Side-chain edits in an antibody Fv against TnpV

A glutamate near the end of the TnpV protein from Lachnospiraceae sat at a busy point of the helical site considered here, where the heavy and light chains of the starting antibody Fv converged. Structure-based predictions, rather than experiments, supplied all the structures and binding effects described below.

Target sequence: MYYPDLGLSEGTGYSIGKYGRLRRKYLQEERKEEDFRLFLNGELNEHLRRVDEACEQRMEVLIEQMMGRLGVTEQLKAENQMKWVGMTNNIRNLAEEIVVEEIVYQ

Starting design: VH: QVQLQQSGAELAKPGASVNLSCKASGYESLLHRMHWVKQRPGQGLEWIGYIIIIVDLTSYNQQFKDKATLTADKSSSTAYMQLSRLTYEDSSVYYCARPASPDPDLGGAMGVWGTGTTVTVSS VL: DVLMTQIPLSLPVSLGDQASISCRSSQNALYYDGNYYLEWYLQKPGQSPKLLIYKASNRFSGVPDRFSGSGSGTDFTLKISRVEAEDLGVYYCFQNRPNRRTFGSGTKLEIK

Modelled complex:
């Protein structure tokens, strides 16, 4: 069962990203009082936008940290593209798990 | 071969602190949640928390927030747990555990375990 | 905050019997990605726990196919189609999702 999009894709011309959509789903399922309050106060779209931005910023920091610490560089990509792809995928997956736990499901 | 090596048994007095270690081999251990689990004699398992070694990020069971402190050393692939202000209820076996691989299809399930460290709190 | 209730607490069996162990979550365990992060572990006497089942129904590498996991919502079951001596010990369920990481109380599988 799904909730209708109550104007999130229109309003201010802002399109809600992946993390904002996950945040809305979390609010609707586990934080119904907060979801309803944000909706009634006209604050929901801005809240979801802030979550999107925070998540993307946190993702950038984590990926940069992990790539640096594990030696995942442009040189590695040039020398061993398959290894670079594998490591980059593992790093991105972990970063997303961290960001979702830290920000989206608060 | 991936293997978790845990530090040896600890004997401590009430009010003291102890430091436990869990050393992993292999590069993949840096990219996992390293979990810590408590088991009192004859009792069930209690989840304490985890640390992600590569980024030094922690999460705690609320019941253990004031008891356990998780840290790590990236260069040695070692996770540490400090237990503070020990009481007789802290006498337990403490396990470290992690996923077997970074494959998200495993869902983070704890496929690799240490052998446990026994902590005994006695006067 | 979730309570994980296991039933029964003790399950005496004869070798070759089918065994069934229940785990109930106090809240719906469905995660937003459509998965149940519900796991089963076996701890044999004197040993560390070992993973059997992840994501409710997937057998971990090396686990015999006589073990099967199922369930949805709040109710999950581990079944052993033909109990063998090496299956004896304590079984724990564990919910492994953010803010809900909790073990069940345990079910001891033992010979009658």
């Amino acid at each position: 069962m799904y909730y209708p999009d109550l104007g999130l894709s229109e309003g201010t011309g802002y399109s809600i990203g992946k993390y904002g959509r996950l945040r809305r789903k979390y609010l609707q399922e586990e934080r119904k009082e907060e979801d309803f309050r944000l909706f009634l106060n006209g604050e929901l779209n801005e809240h979801l936008r802030r979550v999107d931005e925070a998540c993307e910023q946190r993702m950038e920091v984590l990926i940069e940290q992990m790539m640096g610490r594990l030696g995942v560089t442009e040189q590695l990509k040039a020398e061993n593209q398959m290894k670079w792809v594998g490591m980059t995928n593992n790093i991105r997956n972990l970063a997303e798990e961290i960001v979702v736990e830290e920000i989206v499901y608060q | 071969q991936v293997q978790l090596q845990q530090s040896g048994a600890e004997l401590a007095k009430p009010g003291a602190s102890v430091n436990l270690s869990c050393k992993a081999s292999g590069y993949e251990s840096l990219l996992h949640r390293m979990h810590w689990v408590k088991q009192r004699p004859g009792q069930g398992l209690e989840w304490i928390g985890y640390i992600i070694i590569i980024v030094d990020l922690t999460s705690y069971n609320q019941q253990f927030k004031d008891k356990a402190t998780l840290t790590a050393d990236k260069s040695s692939s070692t996770a540490y747990m400090q237990l503070s202000r020990l009481t007789y209820e802290d006498s337990s076996v403490y396990y470290c555990a992690r996923p077997a691989s970074p494959d998200p299809d495993l869902g983070g399930a704890m496929g690799v375990w240490g052998t446990g460290t026994t902590v005994t709190v006695s006067s | 905050d979730v309570l994980m209730t296991q039933i029964p607490l003790s399950l005496p069996v004869s070798l070759g019997d089918q065994a069934s162990i229940s785990c109930r979550s106090s809240q719906n365990a469905l995660y937003y990605d459509g998965n149940y992060y519900l796991e089963w572990y076996l701890q044999k006497p004197g040993q560390s726990p070992k993973l059997l089942i992840y994501k409710a129904s997937n057998r971990f590498s090396g686990v015999p196919d006589r073990f099967s996991g199922s369930g949805s919502g709040t109710d999950f079951t581990l079944k052993i189609s033909r109990v063998e001596a090496e299956d004896l010990g304590v079984y724990y369920c564990f919910q492994n999702r953010p803010n809900r990481r909790t073990f069940g109380s345990g079910t001891k599988l033992e010979i009658k």

Numbering is sequential along each chain rather than by an antibody convention. Binder residues are marked heavy or light, and unmarked residues belong to the target.

That glutamate, Glu101, initially formed salt bridges with heavy Arg33 and light Arg101 and a hydrogen bond with heavy Tyr50. Heavy Tyr27, Leu31, Ile52, Ile54, Val55 and Leu57 covered a nonpolar surface comprising Met66, Leu70, Met87, Leu94 and Ile98, while the light chain reached Glu30 and Tyr105. Each round modified the running best and was compared with it.

1. Editing light asparagine 99 to lysine, in CDR-L3, left predicted binding essentially unchanged. The asparagine had hydrogen-bonded to the backbone of Tyr105, whereas the lysine only grazed Glu101 and Tyr105. That bond therefore seemed dispensable, although the new charge found no firm partner. The starting design remained the running best.

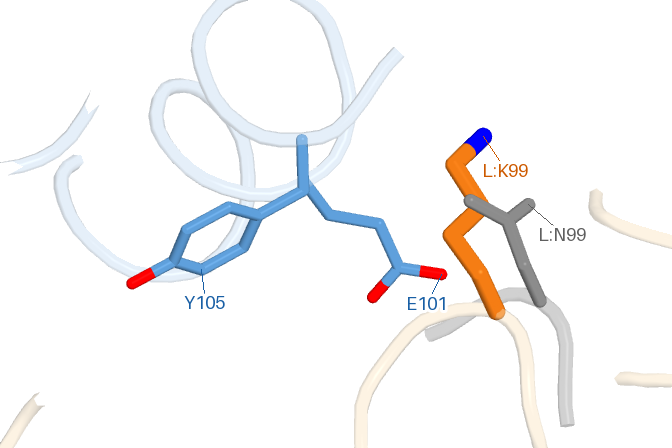
Light asparagine 99 to lysine is shown with Glu101 and Tyr105, the old side chain in gray, the new in orange and the target residues in blue. The close-ups each come from a single predicted structure, whose polar contacts are dashed; the description keeps to bonds found in a majority of the models.

2. Light tyrosine 32 to valine, together with light asparagine 99 to glycine, reduced predicted binding. The pose shifted: the valine, in CDR-L1, lay against Lys18 and Leu22 instead of Tyr105, and the glycine lacked the asparagine's hydrogen bond. Heavy Arg33 lost its salt bridge to Glu101, and heavy Tyr27 and Leu31 left Met87 and Leu94, respectively. New contacts elsewhere apparently failed to compensate, and both edits were discarded.

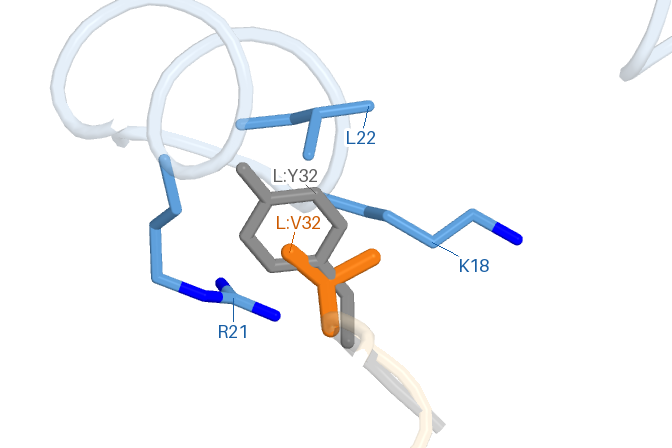
Light tyrosine 32 to valine is shown with Lys18, Arg21 and Leu22, the old binder overlaid on the new pose.

3. With heavy arginine 33 to asparagine and heavy valine 55 to leucine, the design was less likely to bind, by the model. The leucine preserved the contact with Met66, but the asparagine offered only a hydrogen bond to Glu97 where arginine had formed salt bridges with Glu97 and Glu101. Light-chain salt bridges to Glu30 and Glu101 also disappeared. Removing positive charge from this acidic region was a plausible cause, though not an isolated one. Neither edit was kept.

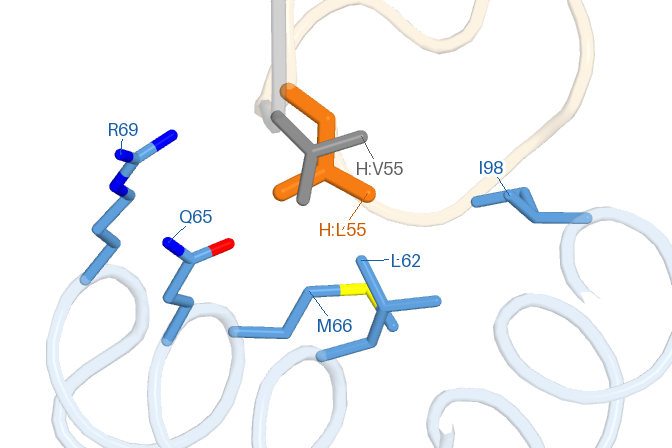
Heavy valine 55 to leucine is shown with Leu62, Gln65, Met66, Arg69 and Ile98.

4. The pairing of light tyrosine 32 to isoleucine and light tyrosine 36 to asparagine was predicted to be harmless. Isoleucine maintained the contact with Tyr105 and added both packing and a backbone hydrogen bond with Lys25, suggesting that an aliphatic side chain could replace the ring. Light position 36 had no persistent target contact in either form. The running best stood.

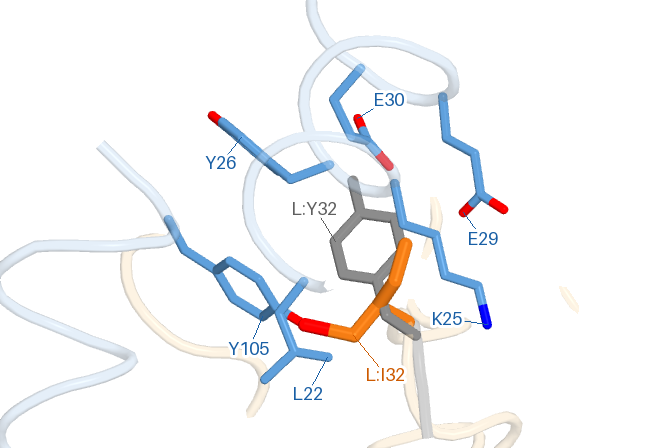
Light tyrosine 32 to isoleucine is shown with Leu22, Lys25, Tyr26, Glu29, Glu30 and Tyr105.

5. Predicted binding was sharply reduced by heavy isoleucine 54 to lysine with heavy valine 55 to tyrosine, both in CDR-H2. The isoleucine had rested against Met66, Arg69 and Leu70, with a backbone hydrogen bond to Arg69, and the valine against Met66. The variant could not be placed reliably on the target. A positive charge beside Arg69 and a bulky ring beside Met66 were both possible liabilities, and the pair was dropped.

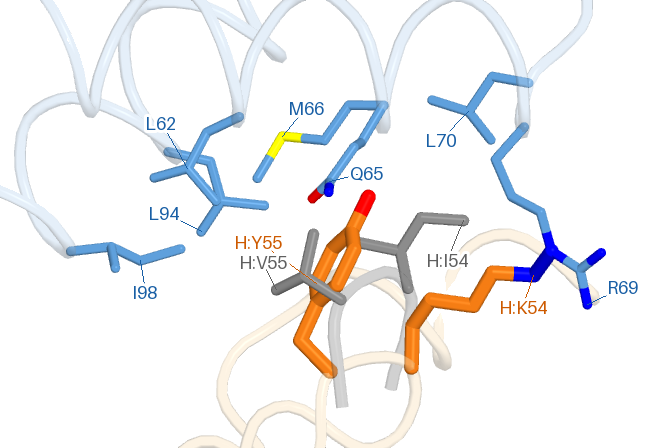
Heavy isoleucine 54 to lysine and heavy valine 55 to tyrosine are shown with Met66, Arg69, Leu70 and neighbouring target residues.

6. Editing light proline 98 to tyrosine improved predicted binding. Proline had touched Glu101, and the larger ring kept that contact while extending to Tyr105. The added aromatic packing probably outweighed the loss of the hydrogen bond from light Asn99 to the Tyr105 backbone. This design became the running best.

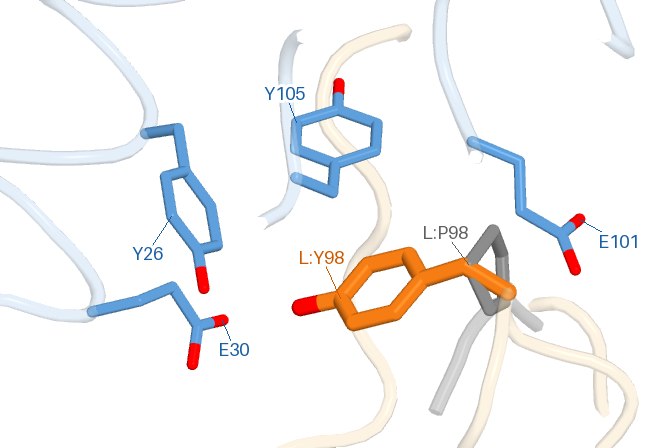
Light proline 98 to tyrosine is shown with Tyr26, Glu30, Glu101 and Tyr105.

7. Heavy tyrosine 27 to leucine and heavy leucine 30 to isoleucine, in CDR-H1, were jointly predicted to be harmful. In the running best, the tyrosine lay against Met87 and hydrogen-bonded to Asn90; leucine, shorter and without a hydroxyl, met Leu70 instead. Heavy position 30 only brushed Leu70 in either form, which made the missing tyrosine the likelier explanation. The edits were set aside.

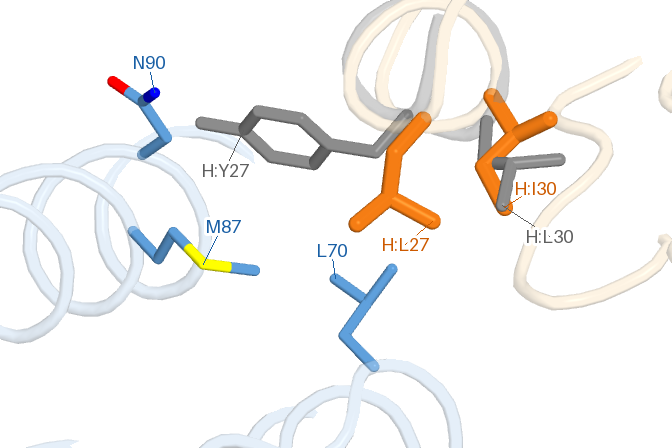
Heavy tyrosine 27 to leucine and heavy leucine 30 to isoleucine are shown with Leu70, Met87 and Asn90.

8. Heavy isoleucine 52 to proline made the design much less likely to bind, by the model. Proline still met Leu94 and Ile98, so its own contacts did not explain the decline. Heavy Leu31 lost Leu94 and light Tyr32 lost Val100, while heavy Arg33 moved against Leu94. Proline's constrained backbone may have disturbed the fit of the surrounding loops. Isoleucine was retained.

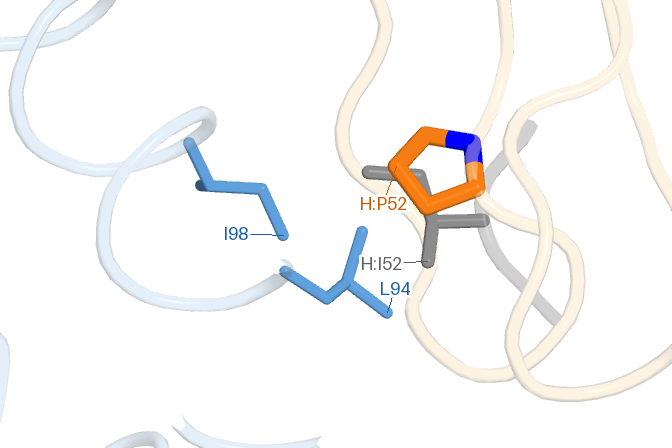
Heavy isoleucine 52 to proline is shown with Leu94 and Ile98.

9. Editing heavy isoleucine 52 to phenylalanine greatly reduced predicted binding. The ring also reached Leu94 and Ile98, but heavy Tyr27 lost Met87, heavy Leu31 lost Leu94, and heavy Arg33 lost its salt bridge to Glu101. Salt bridges appeared elsewhere, including one from heavy Asp56 to Arg69. Taken with the proline result, this suggested that the position required a particular shape as well as nonpolar character. Isoleucine again stayed.

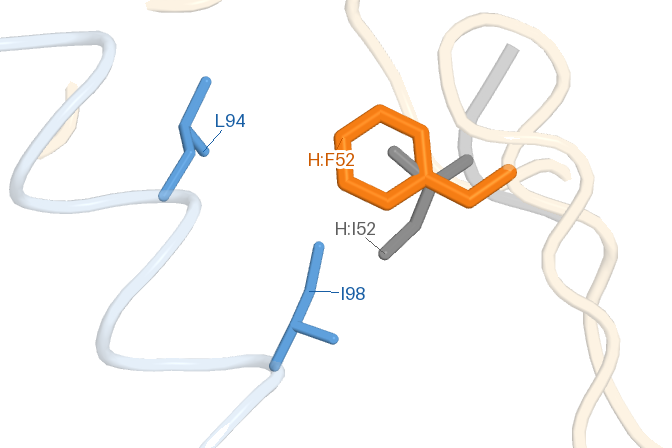
Heavy isoleucine 52 to phenylalanine is shown with Leu94 and Ile98.

10. Predicted binding was reduced when heavy tyrosine 50 to lysine was combined with light tyrosine 31 to phenylalanine. The lysine replaced a hydrogen bond to Glu101 with salt bridges to Glu97 and Glu101, and the phenylalanine stayed against Tyr105. However, heavy Arg33 lost Glu101, and light Tyr32 lost its contacts with Lys25 and Val100. The lysine may simply have competed with the neighbouring arginine for the same carboxylate. Neither edit was carried forward.

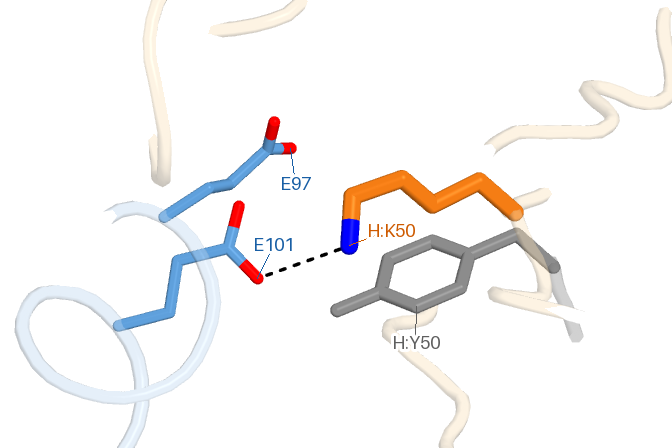
Heavy tyrosine 50 to lysine is shown with Glu97 and Glu101.

11. Heavy leucine 31 to histidine, accompanied by light tyrosine 98 to lysine, was predicted to be harmful. Leucine had nestled against Leu70 and Leu94, but the more polar histidine only skimmed Leu94. The lysine gave up the ring's packing with Glu101 and Tyr105 and formed no salt bridge in return. Either loss of packing could have been responsible, and both edits were rejected.

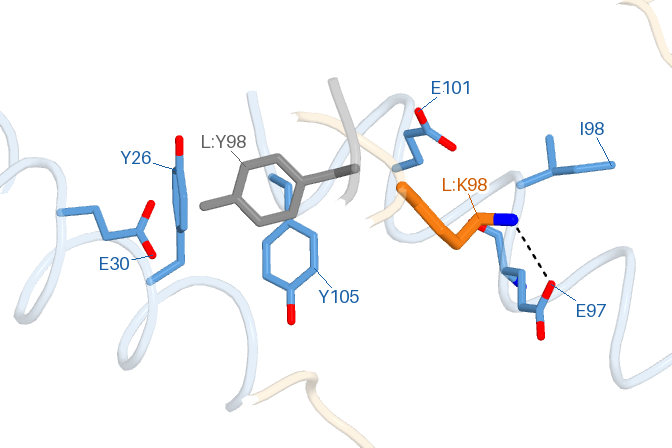
Light tyrosine 98 to lysine is shown with Glu101, Tyr105 and neighbouring target residues.

12. Light tyrosine 32 to valine, made alone, left predicted binding about the same. Valine relinquished Leu22 and Val100 but kept Tyr105 and the backbone hydrogen bond to Lys25, and it settled against Lys25 and Tyr26. This tolerance suggested that the decline in round 2 involved the glycine or the combination, although the background had since changed. The running best kept its tyrosine.

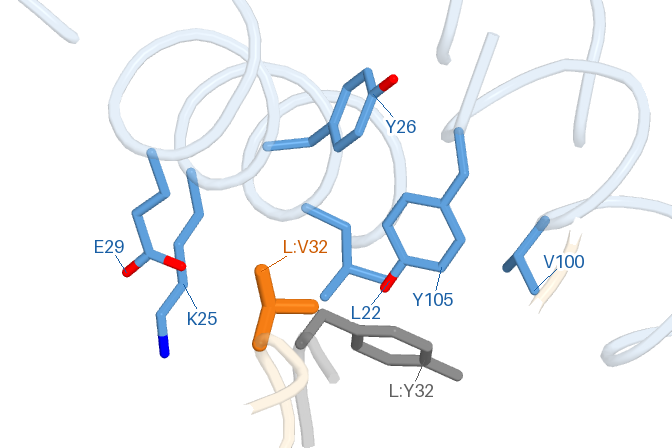
Light tyrosine 32 to valine is shown with Leu22, Lys25, Tyr26, Glu29, Val100 and Tyr105.

13. The model rated the design less likely to bind after heavy leucine 57 to arginine and heavy proline 104 to serine. The leucine had covered Ile98, whereas the arginine made only glancing contact with Glu102. In CDR-H3, the serine lost the proline's marginal contact with Asn93. Uncovering Ile98 without securing a salt bridge was a plausible cost, as was a more flexible loop. The pair was abandoned.

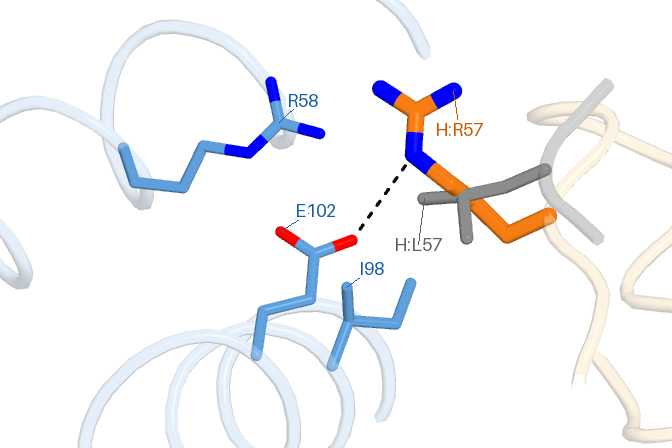
Heavy leucine 57 to arginine is shown with Arg58, Ile98 and Glu102.

14. Together, heavy proline 102 to phenylalanine and light tyrosine 37 to arginine were predicted to be helpful. The phenylalanine lay against Asn90, as proline had, and the arginine formed a salt bridge with Glu97 from a position previously without a steady contact. Heavy Leu31 gained Ile91, and light Tyr31 and Tyr32 hydrogen-bonded to Glu101 and Glu96, respectively, while heavy Tyr50 lost its bond to Glu101. The added charge and the broader ring may each have contributed. Both entered the running best.

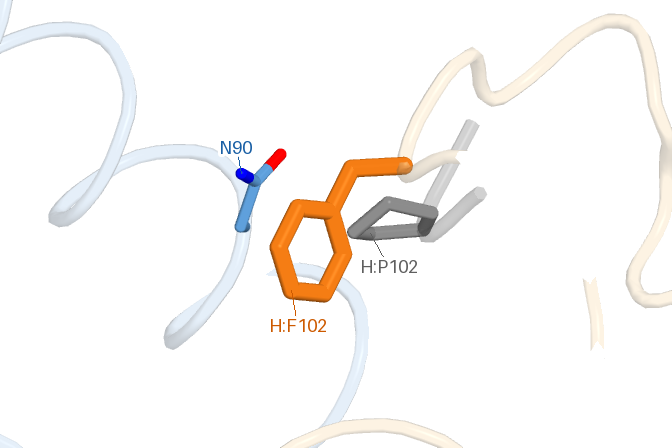
Heavy proline 102 to phenylalanine is shown with Asn90.

15. Heavy leucine 31 to tryptophan with light tyrosine 32 to histidine reduced predicted binding severely. The tryptophan kept Leu70 and Ile91 but exchanged Met66 and Leu94 for Met87 and Asn90, perhaps being too large for the leucine's niche. The histidine kept Val100 and Tyr105 but lost Leu22 and Glu96, including the hydrogen bond. The two effects could not be separated, and neither edit survived.

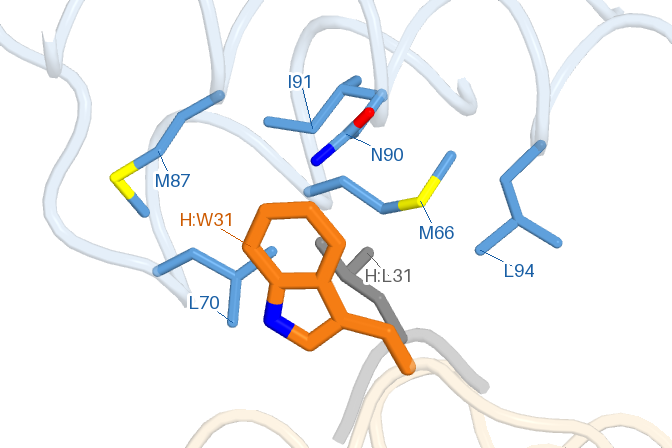
Heavy leucine 31 to tryptophan is shown with Met66, Leu70, Met87, Asn90, Ile91 and Leu94.

16. Editing light tyrosine 32 to serine was predicted to be harmful. Serine touched and hydrogen-bonded to Tyr105, but the tyrosine's contacts with Leu22, Glu96 and Val100 were gone. Since isoleucine and valine had been tolerated in earlier backgrounds, this position appeared to favor some nonpolar bulk, though the more recent hydrogen bond to Glu96 may also have mattered. Tyrosine was retained.

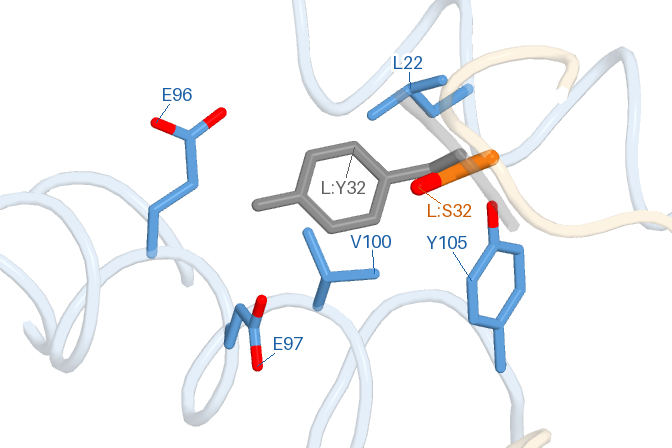
Light tyrosine 32 to serine is shown with Leu22, Glu96, Glu97, Val100 and Tyr105.

17. Heavy methionine 34 to asparagine and light asparagine 99 to lysine together improved predicted binding. Heavy position 34 made no lasting target contact before or after. The lysine lay against Glu102, without a salt bridge, where the asparagine had by now lacked a steady partner. Light Tyr31 gained packing with Glu101 and Tyr105, while light Tyr98 left Glu101. Because the same lysine had been neutral in round 1, the gain might have reflected its altered surroundings or an indirect effect of the heavy-chain edit. Both edits were kept.

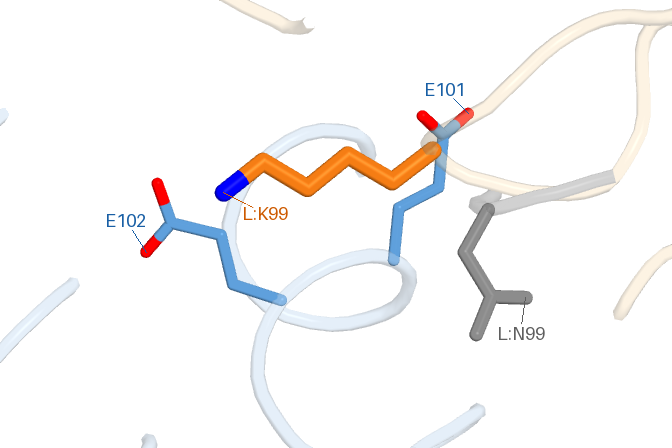
Light asparagine 99 to lysine is shown with Glu101 and Glu102, the old binder overlaid on the new pose.

The design from round 17 was the best overall, with a confidently modelled interface and predicted binding much improved over the start. It carried heavy Asn34 and Phe102 and light Arg37, Tyr98 and Lys99.

Final design: VH: QVQLQQSGAELAKPGASVNLSCKASGYESLLHRNHWVKQRPGQGLEWIGYIIIIVDLTSYNQQFKDKATLTADKSSSTAYMQLSRLTYEDSSVYYCARPASFDPDLGGAMGVWGTGTTVTVSS VL: DVLMTQIPLSLPVSLGDQASISCRSSQNALYYDGNYRLEWYLQKPGQSPKLLIYKASNRFSGVPDRFSGSGSGTDFTLKISRVEAEDLGVYYCFQNRYKRRTFGSGTKLEIK

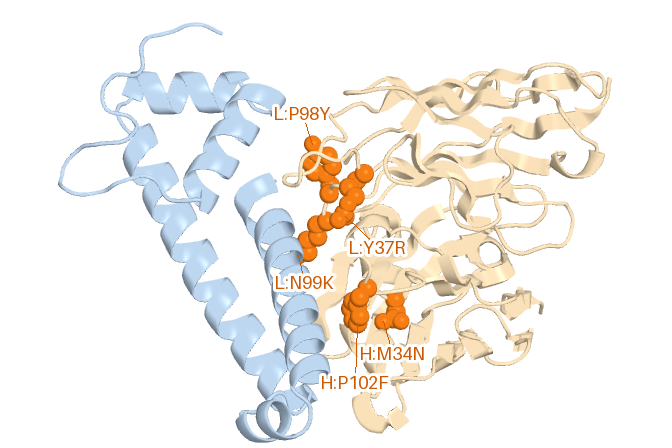
The whole final complex is shown with the target in pale blue, the binder in pale orange and the side chains that differ from the start as orange spheres.

On the nonpolar surface of TnpV, the predictions favored closely fitting aliphatic side chains: heavy Leu31 among Met66, Leu70, Ile91 and Leu94, heavy Ile52 against Leu94 and Ile98, heavy Ile54 and Val55 at Met66, and heavy Leu57 over Ile98. Rings bordered this patch, with heavy Tyr27 at Met87 and heavy Phe102 at Asn90. At the acidic residues, the favored designs placed heavy Arg33 and light Arg37 at Glu97, heavy Arg33 and light Arg101 at Glu101, and light Arg97 at Glu30. Around Tyr105, they had tyrosine at light position 98 and tyrosine or a branched nonpolar residue at light position 32.

The predictions argued most directly against proline or phenylalanine at heavy position 52 and serine at light position 32. Less certainly, because the evidence came from paired edits, they disfavored charged, polar or oversized residues on the nonpolar patch, removal of heavy Tyr27 or Arg33, and added positive charges that displaced an existing salt bridge or sacrificed packing.